The target is a cyanophage protein, the baseplate Pam3 plug gp18 domain-containing protein, possibly represented here by a single domain. The binder is a nanobody of 122 residues.

Target sequence: MGISTIPLRAIASQSVNVILAGQPCTIDLRQRGGRQYLSLSLNGTPICQGVLLVNRSAIVRAAYTGFIGDIAVIDTQGDDAPEYTGWGTRWFLAFNDAV

Starting nanobody: EVQLQASGGGFVQPGGSLRLSCAASGSLSSLNDVGWFRQAPGKEREFVSAISFSRFKASYYADSVKGRFTISRDNSKNTVYLQMNSLRAEDTATYYCAPDSADDHLKDDRYWGQGTQVTVSS

Folding the sequences together gives this model.
Amino acid sequence: MGISTIPLRAIASQSVNVILAGQPCTIDLRQRGGRQYLSLSLNGTPICQGVLLVNRSAIVRAAYTGFIGDIAVIDTQGDDAPEYTGWGTRWFLAFNDAV
Amino acid sequence: EVQLQASGGGFVQPGGSLRLSCAASGSLSSLNDVGWFRQAPGKEREFVSAISFSRFKASYYADSVKGRFTISRDNSKNTVYLQMNSLRAEDTATYYCAPDSADDHLKDDRYWGQGTQVTVSS
Repeated sequence: MGISTIPLRAIASQSVNVILAGQPCTIDLRQRGGRQYLSLSLNGTPICQGVLLVNRSAIVRAAYTGFIGDIAVIDTQGDDAPEYTGWGTRWFLAFNDAV
Repeated sequence: EVQLQASGGGFVQPGGSLRLSCAASGSLSSLNDVGWFRQAPGKEREFVSAISFSRFKASYYADSVKGRFTISRDNSKNTVYLQMNSLRAEDTATYYCAPDSADDHLKDDRYWGQGTQVTVSS
């Protein structure tokens, strides 16, 4: 109910299988050129692919994708794009099921 | 304090499968997560997969094993499993399981207990 933090490991690339608001999802994070990119699948169907992560921008915009909720990066120490070594300490991947 | 013991390693041909077990001496529910790590001869220990016991029921995979390995748990047996399919020669390593925060100890050889050897060779 509301906003929660998807736990991420502080590594350059990862694939995370996670249930978000009852939705079986895969989140792929990939490092390229010092930047973090996110892809999201719901039940194996792509919802978004290769989205460059920036601070406080909604990633999915659920109204037209069929995905319940949305995802955003939160920088707790400034207004910068996430660096993978800071996942879980400075930058957090937030899920909001109320959108 | 929960102790974790890895087992189930063996010798297998490329394309084969193995299932590793990580048995806990106490309740798995007292941990935030359990992870699998591996170290090949002459290389640093690296992250393989992890399973979180949080409400998200999250599981994590390194890119090198995504789609081939599956992590799971069986609370009735107090055990975490790593199902390894489509094994390749580069998967040859000693595999370790560890609780929480083990990512901070990848280079600390004194932190890790005995692992289980997986050898993939034709």

Numbering runs sequentially along each chain and follows no antibody scheme. The site lies near the target's N-terminus: a strand from Ser4 to Ile6, a loop carrying Pro7, Arg9 and Ile11, a strand from Gln14 to Leu20, and nearby Asp28 and Arg30. All structures and outcomes here are computed, with each effect judged from a predicted interface rather than measured.

In the starting model, binder residues Phe56, Ser59 and Tyr61 form backbone hydrogen bonds with target Ile19, Asn17 and Ser15, as neighboring strands do in a sheet. Binder Asp33, Phe47, Ala50, Tyr60 and Asp103 surround target Arg9. Every edit is made in the binder, and each candidate is compared with the reference, the best design so far, which is initially the starting nanobody.

We begin in CDR2 with Arg55Gln/Ala58Gly. Arg55 only grazes target Ser4, while Ala58 rests against target Val18. The candidate ranks far lower, and its placement on the target becomes uncertain. Glycine removes a nonpolar contact and loosens the backbone, and glutamine removes a charge, but the pair does not reveal which matters.

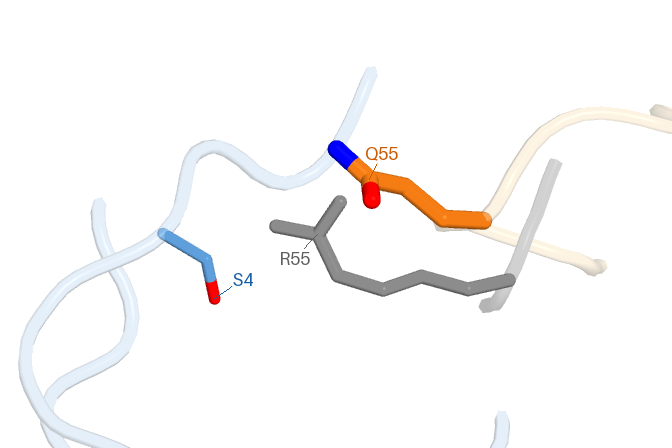
Arg55Gln near target Ser4, overlaid on the reference pose, with the old side chain gray, the new one orange and target residues blue, as in all close-ups. The close-ups each come from a single predicted structure, whose polar contacts are dashed; a bond that most other predictions lack is treated as absent in the text.

Ala58Pro changes the residue against target Val18 by itself. Binding is predicted to weaken sharply, and no reliable pose emerges. Proline restricts the backbone and lacks an amide hydrogen, so it probably distorts the stretch that pairs with the target strand.

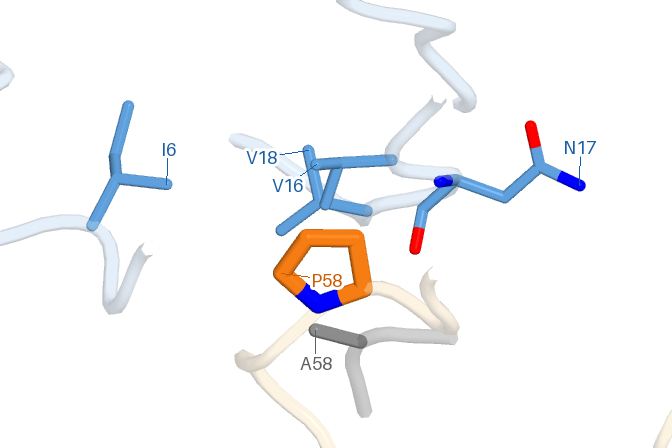
Ala58Pro overlaid on the reference pose, with target Ile6, Val16, Asn17 and Val18.

Next door, Ser59Asn replaces a residue whose backbone hydrogen-bonds to that of target Asn17. This candidate ranks lower. The bond survives, but the binder shifts, which suggests that the larger side chain is awkward to accommodate beside the paired strands.

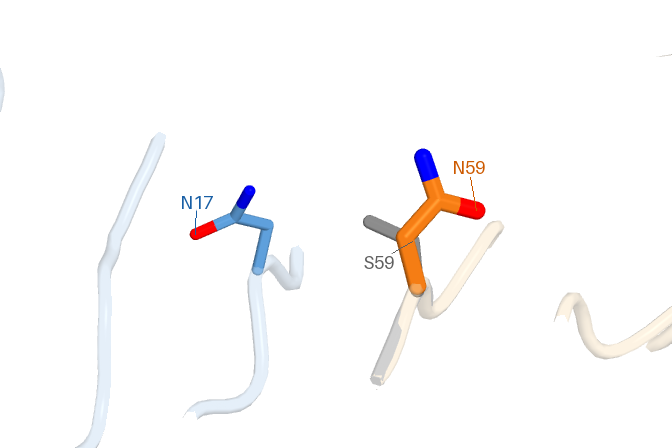
Ser59Asn beside target Asn17.

Ala50Pro alters a small CDR2 residue lying against target Arg9. The result ranks far below the reference, with no dependable binding arrangement. A proline here may disturb the binder strand that supports the surface around the arginine.

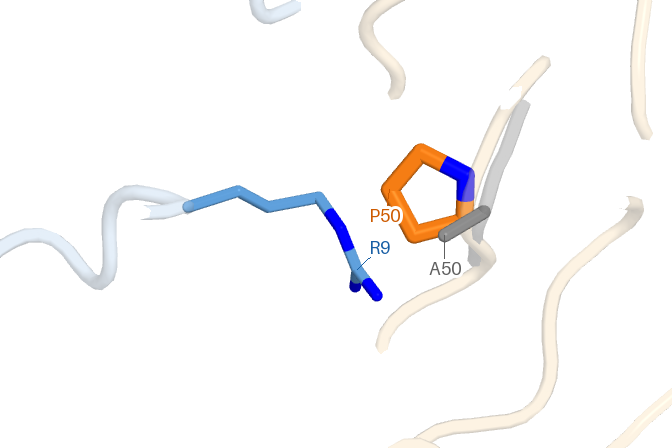
Ala50Pro and target Arg9, overlaid on the reference pose.

Ala50Tyr/Lys57Ala enlarges that same neighbor of Arg9 and trims a lysine that brushes target Asn17 and Ile19. A large loss of binding is predicted, and the binder cannot be placed with confidence. Tyrosine could crowd the arginine, although losing the lysine may also contribute.

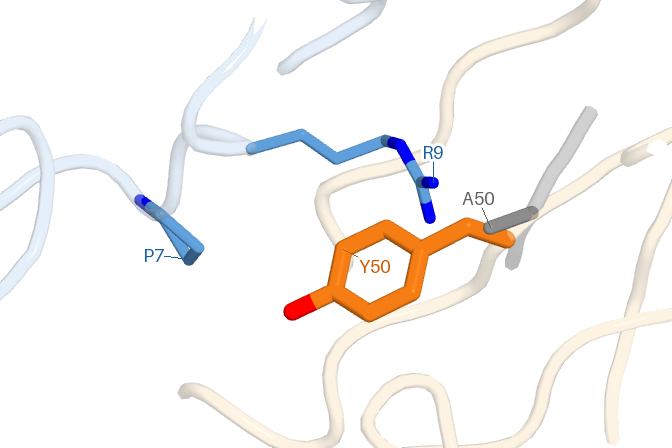
Ala50Tyr with target Pro7 and Arg9.

Arg55Lys keeps the positive charge on a residue that has only a glancing contact with target Ser4. It ranks lower. The binder adopts a different pose, in which Lys55 just reaches target Thr26. Charge alone apparently cannot stand in for arginine, though so faint an original contact does not explain why.

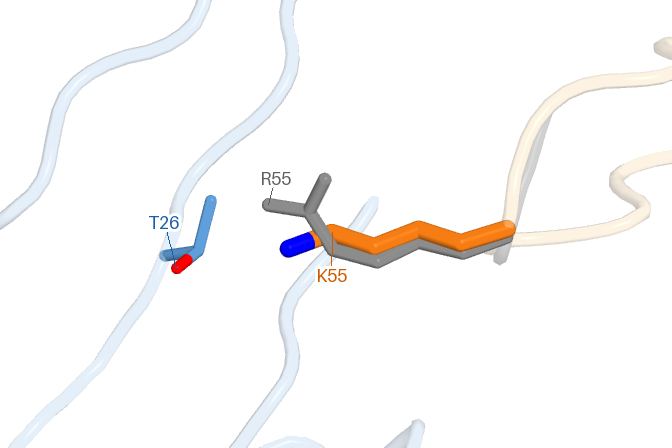
Arg55Lys near target Thr26, with the old binder overlaid on the new pose.

In CDR3, Ser101Met replaces a serine that has no consistent contact with the target. The edit is predicted to strengthen binding, and this candidate becomes the reference. Met101 lightly touches target Arg9. Its flexible, nonpolar side chain may help cover the hydrocarbon part of the arginine, though the contact is too light to make that explanation firm.

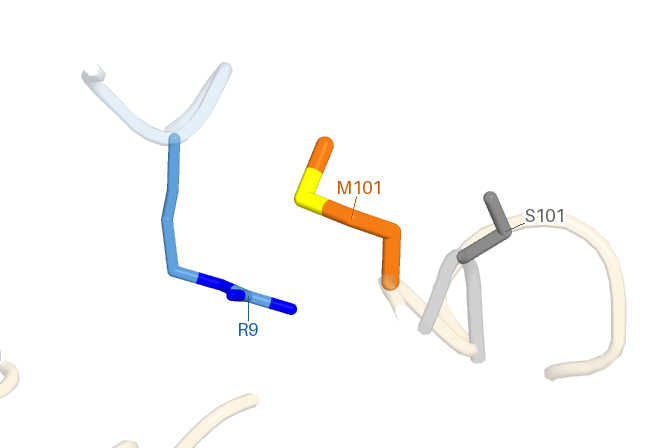
Ser101Met near target Arg9.

With Met101 in place, Phe56Glu changes a ring that lies against target Thr5, Pro7, Val18 and Leu20, on a residue whose backbone bonds to Ile19. The candidate ranks far lower and has no well-defined pose. The likely cost is putting a carboxylate, which needs water or polar partners, onto a largely nonpolar patch.

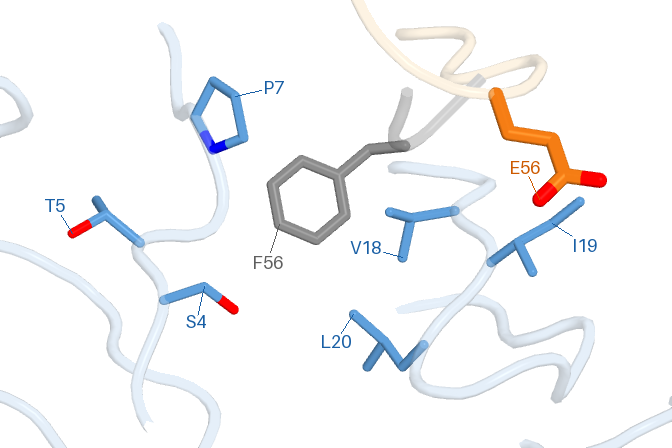
Phe56Glu overlaid on the reference pose, with target Ser4, Thr5, Pro7, Val18, Ile19 and Leu20.

Ala102Leu enlarges a CDR3 residue at the fringe of target Arg9. Predicted binding weakens greatly. Leu102 only skims target Leu8 and Arg9, and binder Met101 gains a backbone hydrogen bond to Arg9. However, binder Asp33 loses its salt bridge to that arginine, Tyr60 no longer lies against it, and Phe56 leaves target Pro7. The extra bulk seems to rearrange the pocket at the expense of more valuable contacts.

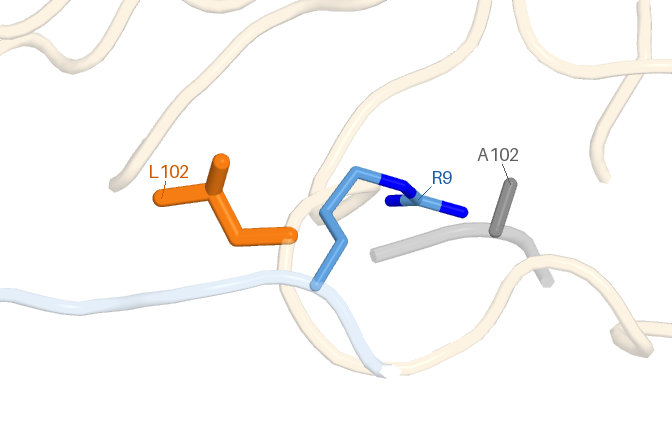
Ala102Leu beside target Arg9, with the old binder overlaid on the new pose.

Ser59Thr/Asp103Tyr edits both the backbone partner of target Asn17 and an aspartate that, in the current reference, only just touches Arg9. The pair ranks much lower. Thr59 keeps the backbone bond and adds a hydrogen bond to Asn17, and Tyr103 settles against target Ile11, while binder Phe47 loses its contact with Arg9. Removing an acid near the arginine may outweigh these gains, but the two edits cannot be separated.

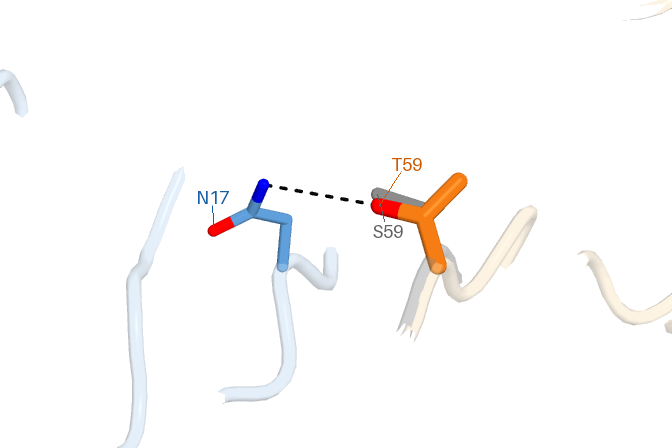
Ser59Thr beside target Asn17.

Asp103Ala removes that acid, lightly touching Arg9, without any other edit. It too ranks far lower. Ala103 makes no lasting target contact, and new interactions of binder Arg55 and Phe56 with target Ser4 do not compensate. Electrostatic attraction acts beyond direct contact, so the negative charge probably helps even without a close salt bridge.

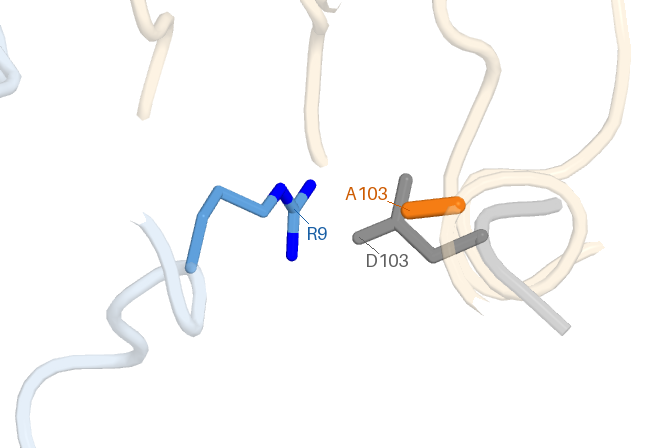
Ala in place of Asp103, near target Arg9.

Ser59Arg puts a long, positive side chain on the residue paired with target Asn17. Binding is predicted to be much weaker. Arg59 retains the backbone bond and lies along Asn17, but the pose shifts. Binder Phe56 trades target Thr5 and Pro7 for Ser4, and a salt bridge between binder Asp63 and target Arg30 disappears. Making room for a larger residue again seems to move the whole interface.

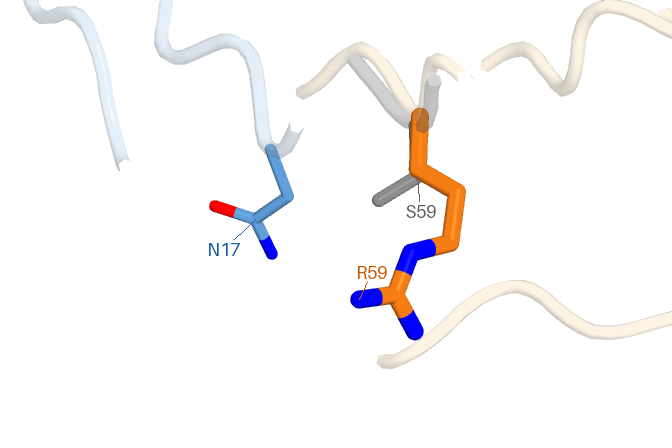
Ser59Arg beside target Asn17.

Ser59Lys offers a slimmer positive side chain at the same backbone link to Asn17. The candidate falls far down the ranking, with no trustworthy pose. Since neutral asparagine also ranks below serine, size is a plausible shared problem, perhaps compounded by charge.

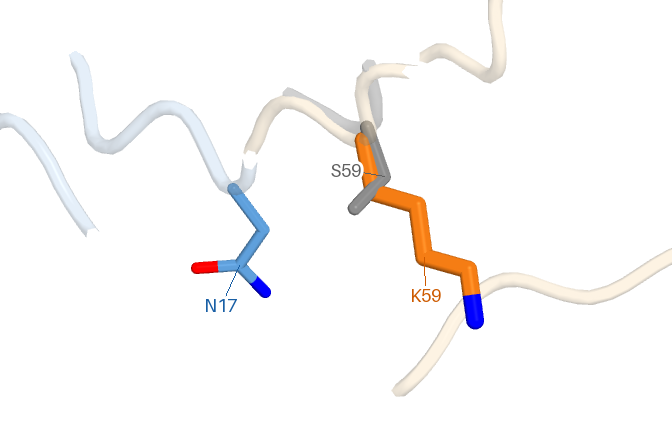
Ser59Lys and target Asn17, overlaid on the reference pose.

Phe56Met/Ala58Ile changes the ring that spans target Thr5, Pro7, Val18 and Leu20, together with the alanine against Val18. This candidate ranks higher and becomes the reference. Met56 keeps the backbone bond to Ile19, and both new side chains press against Val18. The ring's other contacts are gone, as is that of binder Tyr60 with Pro7. A better nonpolar fit around Val18 may explain the gain, and branched isoleucine also suits a strand, but neither edit can be credited alone.

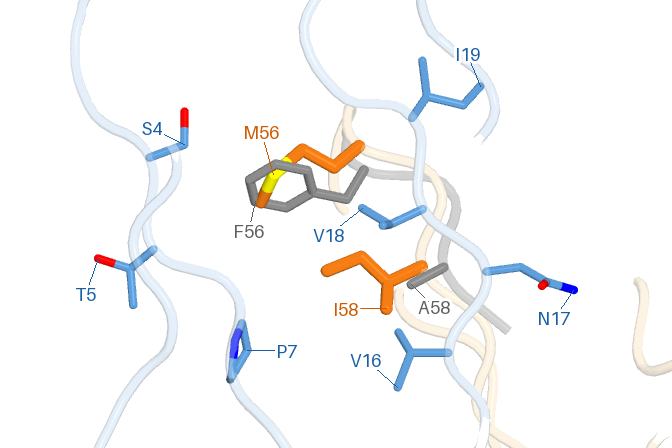
Phe56Met/Ala58Ile with target Ser4, Thr5, Pro7, Val16, Asn17, Val18 and Ile19.

On this background, Asp33Glu/Ser59Phe lengthens the CDR1 acid that forms a salt bridge with target Arg9 and puts a ring on the backbone partner of Asn17. The prediction is for far weaker binding, with the pose left unresolved. Phenylalanine fits the pattern of larger residues faring poorly at position 59, so the pair says little about glutamate at 33.

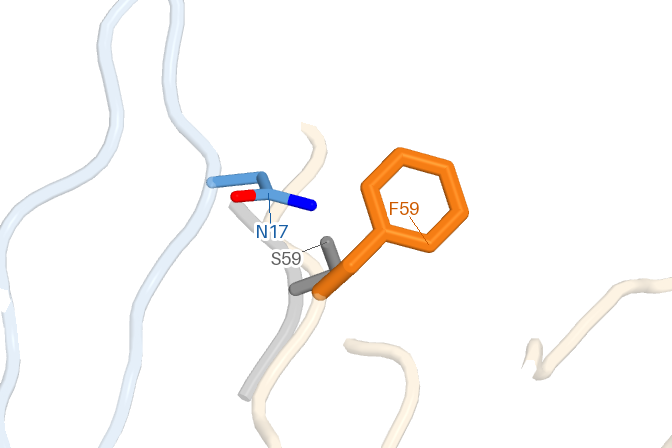
Ser59Phe beside target Asn17.

Asp33Asn keeps the approximate shape of that salt-bridging residue while removing its charge. It ranks far lower, and no convincing placement is found. Because so little else changes, the attraction between Asp33 and target Arg9 is probably central to holding the binder in place.

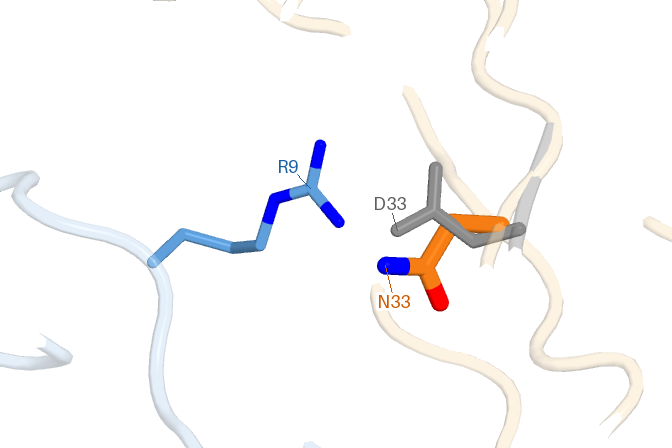
Asp33Asn and target Arg9, overlaid on the reference pose.

Asp103Glu adds a methylene to the CDR3 acid, which in the present reference forms a salt bridge with target Arg9. Stronger binding is predicted, and the candidate becomes the reference. Glu103 keeps the bridge and also lies against the arginine. Its extra reach seems to add close contact while preserving the charge that alanine and tyrosine lack.

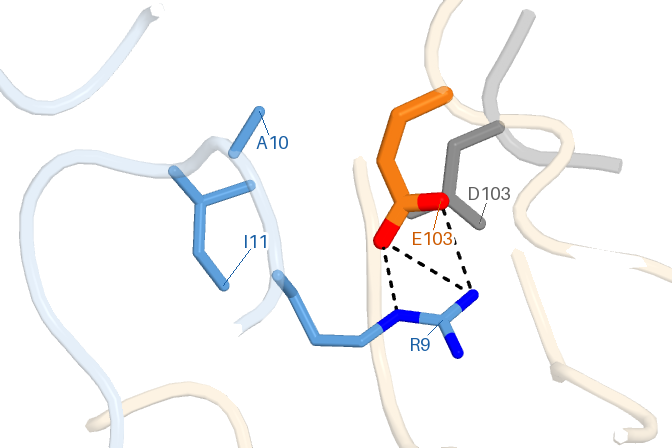
Asp103Glu with target Arg9, Ala10 and Ile11.

Met56Gly removes the side chain from a residue that rests on target Val18 and bonds through its backbone to Ile19. The candidate ranks far below the reference, and its pose is uncertain. Glycine can still make backbone hydrogen bonds, so the likely costs are lost nonpolar cover and a more flexible chain.

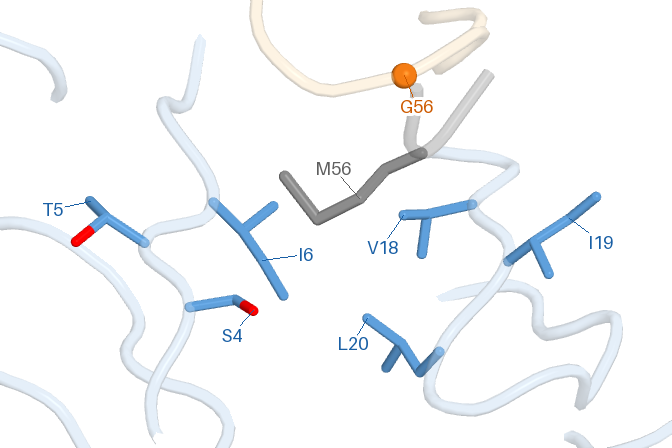
Met56Gly overlaid on the reference pose, with target Ser4, Thr5, Ile6, Val18, Ile19 and Leu20.

The best design overall carries Phe56Met/Ala58Ile/Ser101Met/Asp103Glu. It ranks far higher than the starting nanobody, and its interface is predicted with confidence.

Final nanobody: EVQLQASGGGFVQPGGSLRLSCAASGSLSSLNDVGWFRQAPGKEREFVSAISFSRMKISYYADSVKGRFTISRDNSKNTVYLQMNSLRAEDTATYYCAPDMAEDHLKDDRYWGQGTQVTVSS

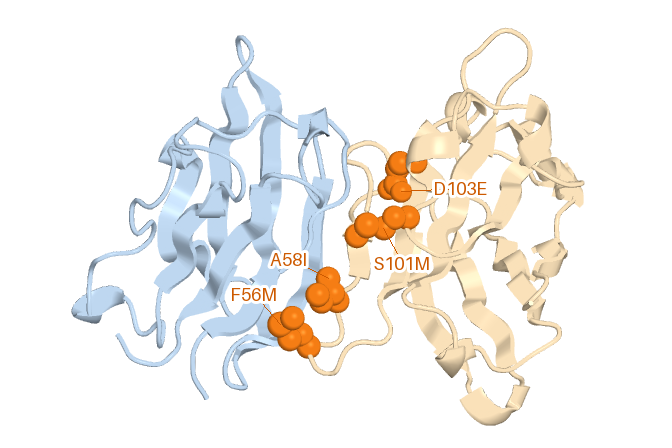
The final complex, with the target pale blue, the binder pale orange and the side chains that differ from the start as orange spheres.

The predictions favor a binder that encloses target Arg9 with both negative charge and nonpolar surface. Binder position 33 calls for an acid, with aspartate the supported choice, and position 103 does best with glutamate. Met101, Phe47 and Tyr60 flank the arginine in the final model. Phe47 also meets target Ile11, and Tyr60 lies against Pro7 and Val16 while hydrogen-bonding to the Pro7 backbone, although neither of these aromatic residues is tested by an edit. Alanine remains preferred at positions 50 and 102.

Along the target strand, the predictions favor backbone pairing from binder positions 56, 59 and 61 to Ile19, Asn17 and Ser15. Positions 56 and 58 suit nonpolar side chains against Val18, with methionine and isoleucine the best combination tried. Position 59 is best left as serine and position 55 as arginine. At the margins, the model also places binder Lys57 against target Ile19 and forms salt bridges from binder Asp63 to target Arg30 and from binder Lys66 to target Asp28, though Lys66 sits close to the like charge of Arg30.

The predictions argue against neutralizing either acid beside Arg9, proline at 50 or 58, glutamate or glycine at 56, and added bulk at 59 or 102. New contacts count for little here when they come at the cost of the arginine pocket or the fit between the strands.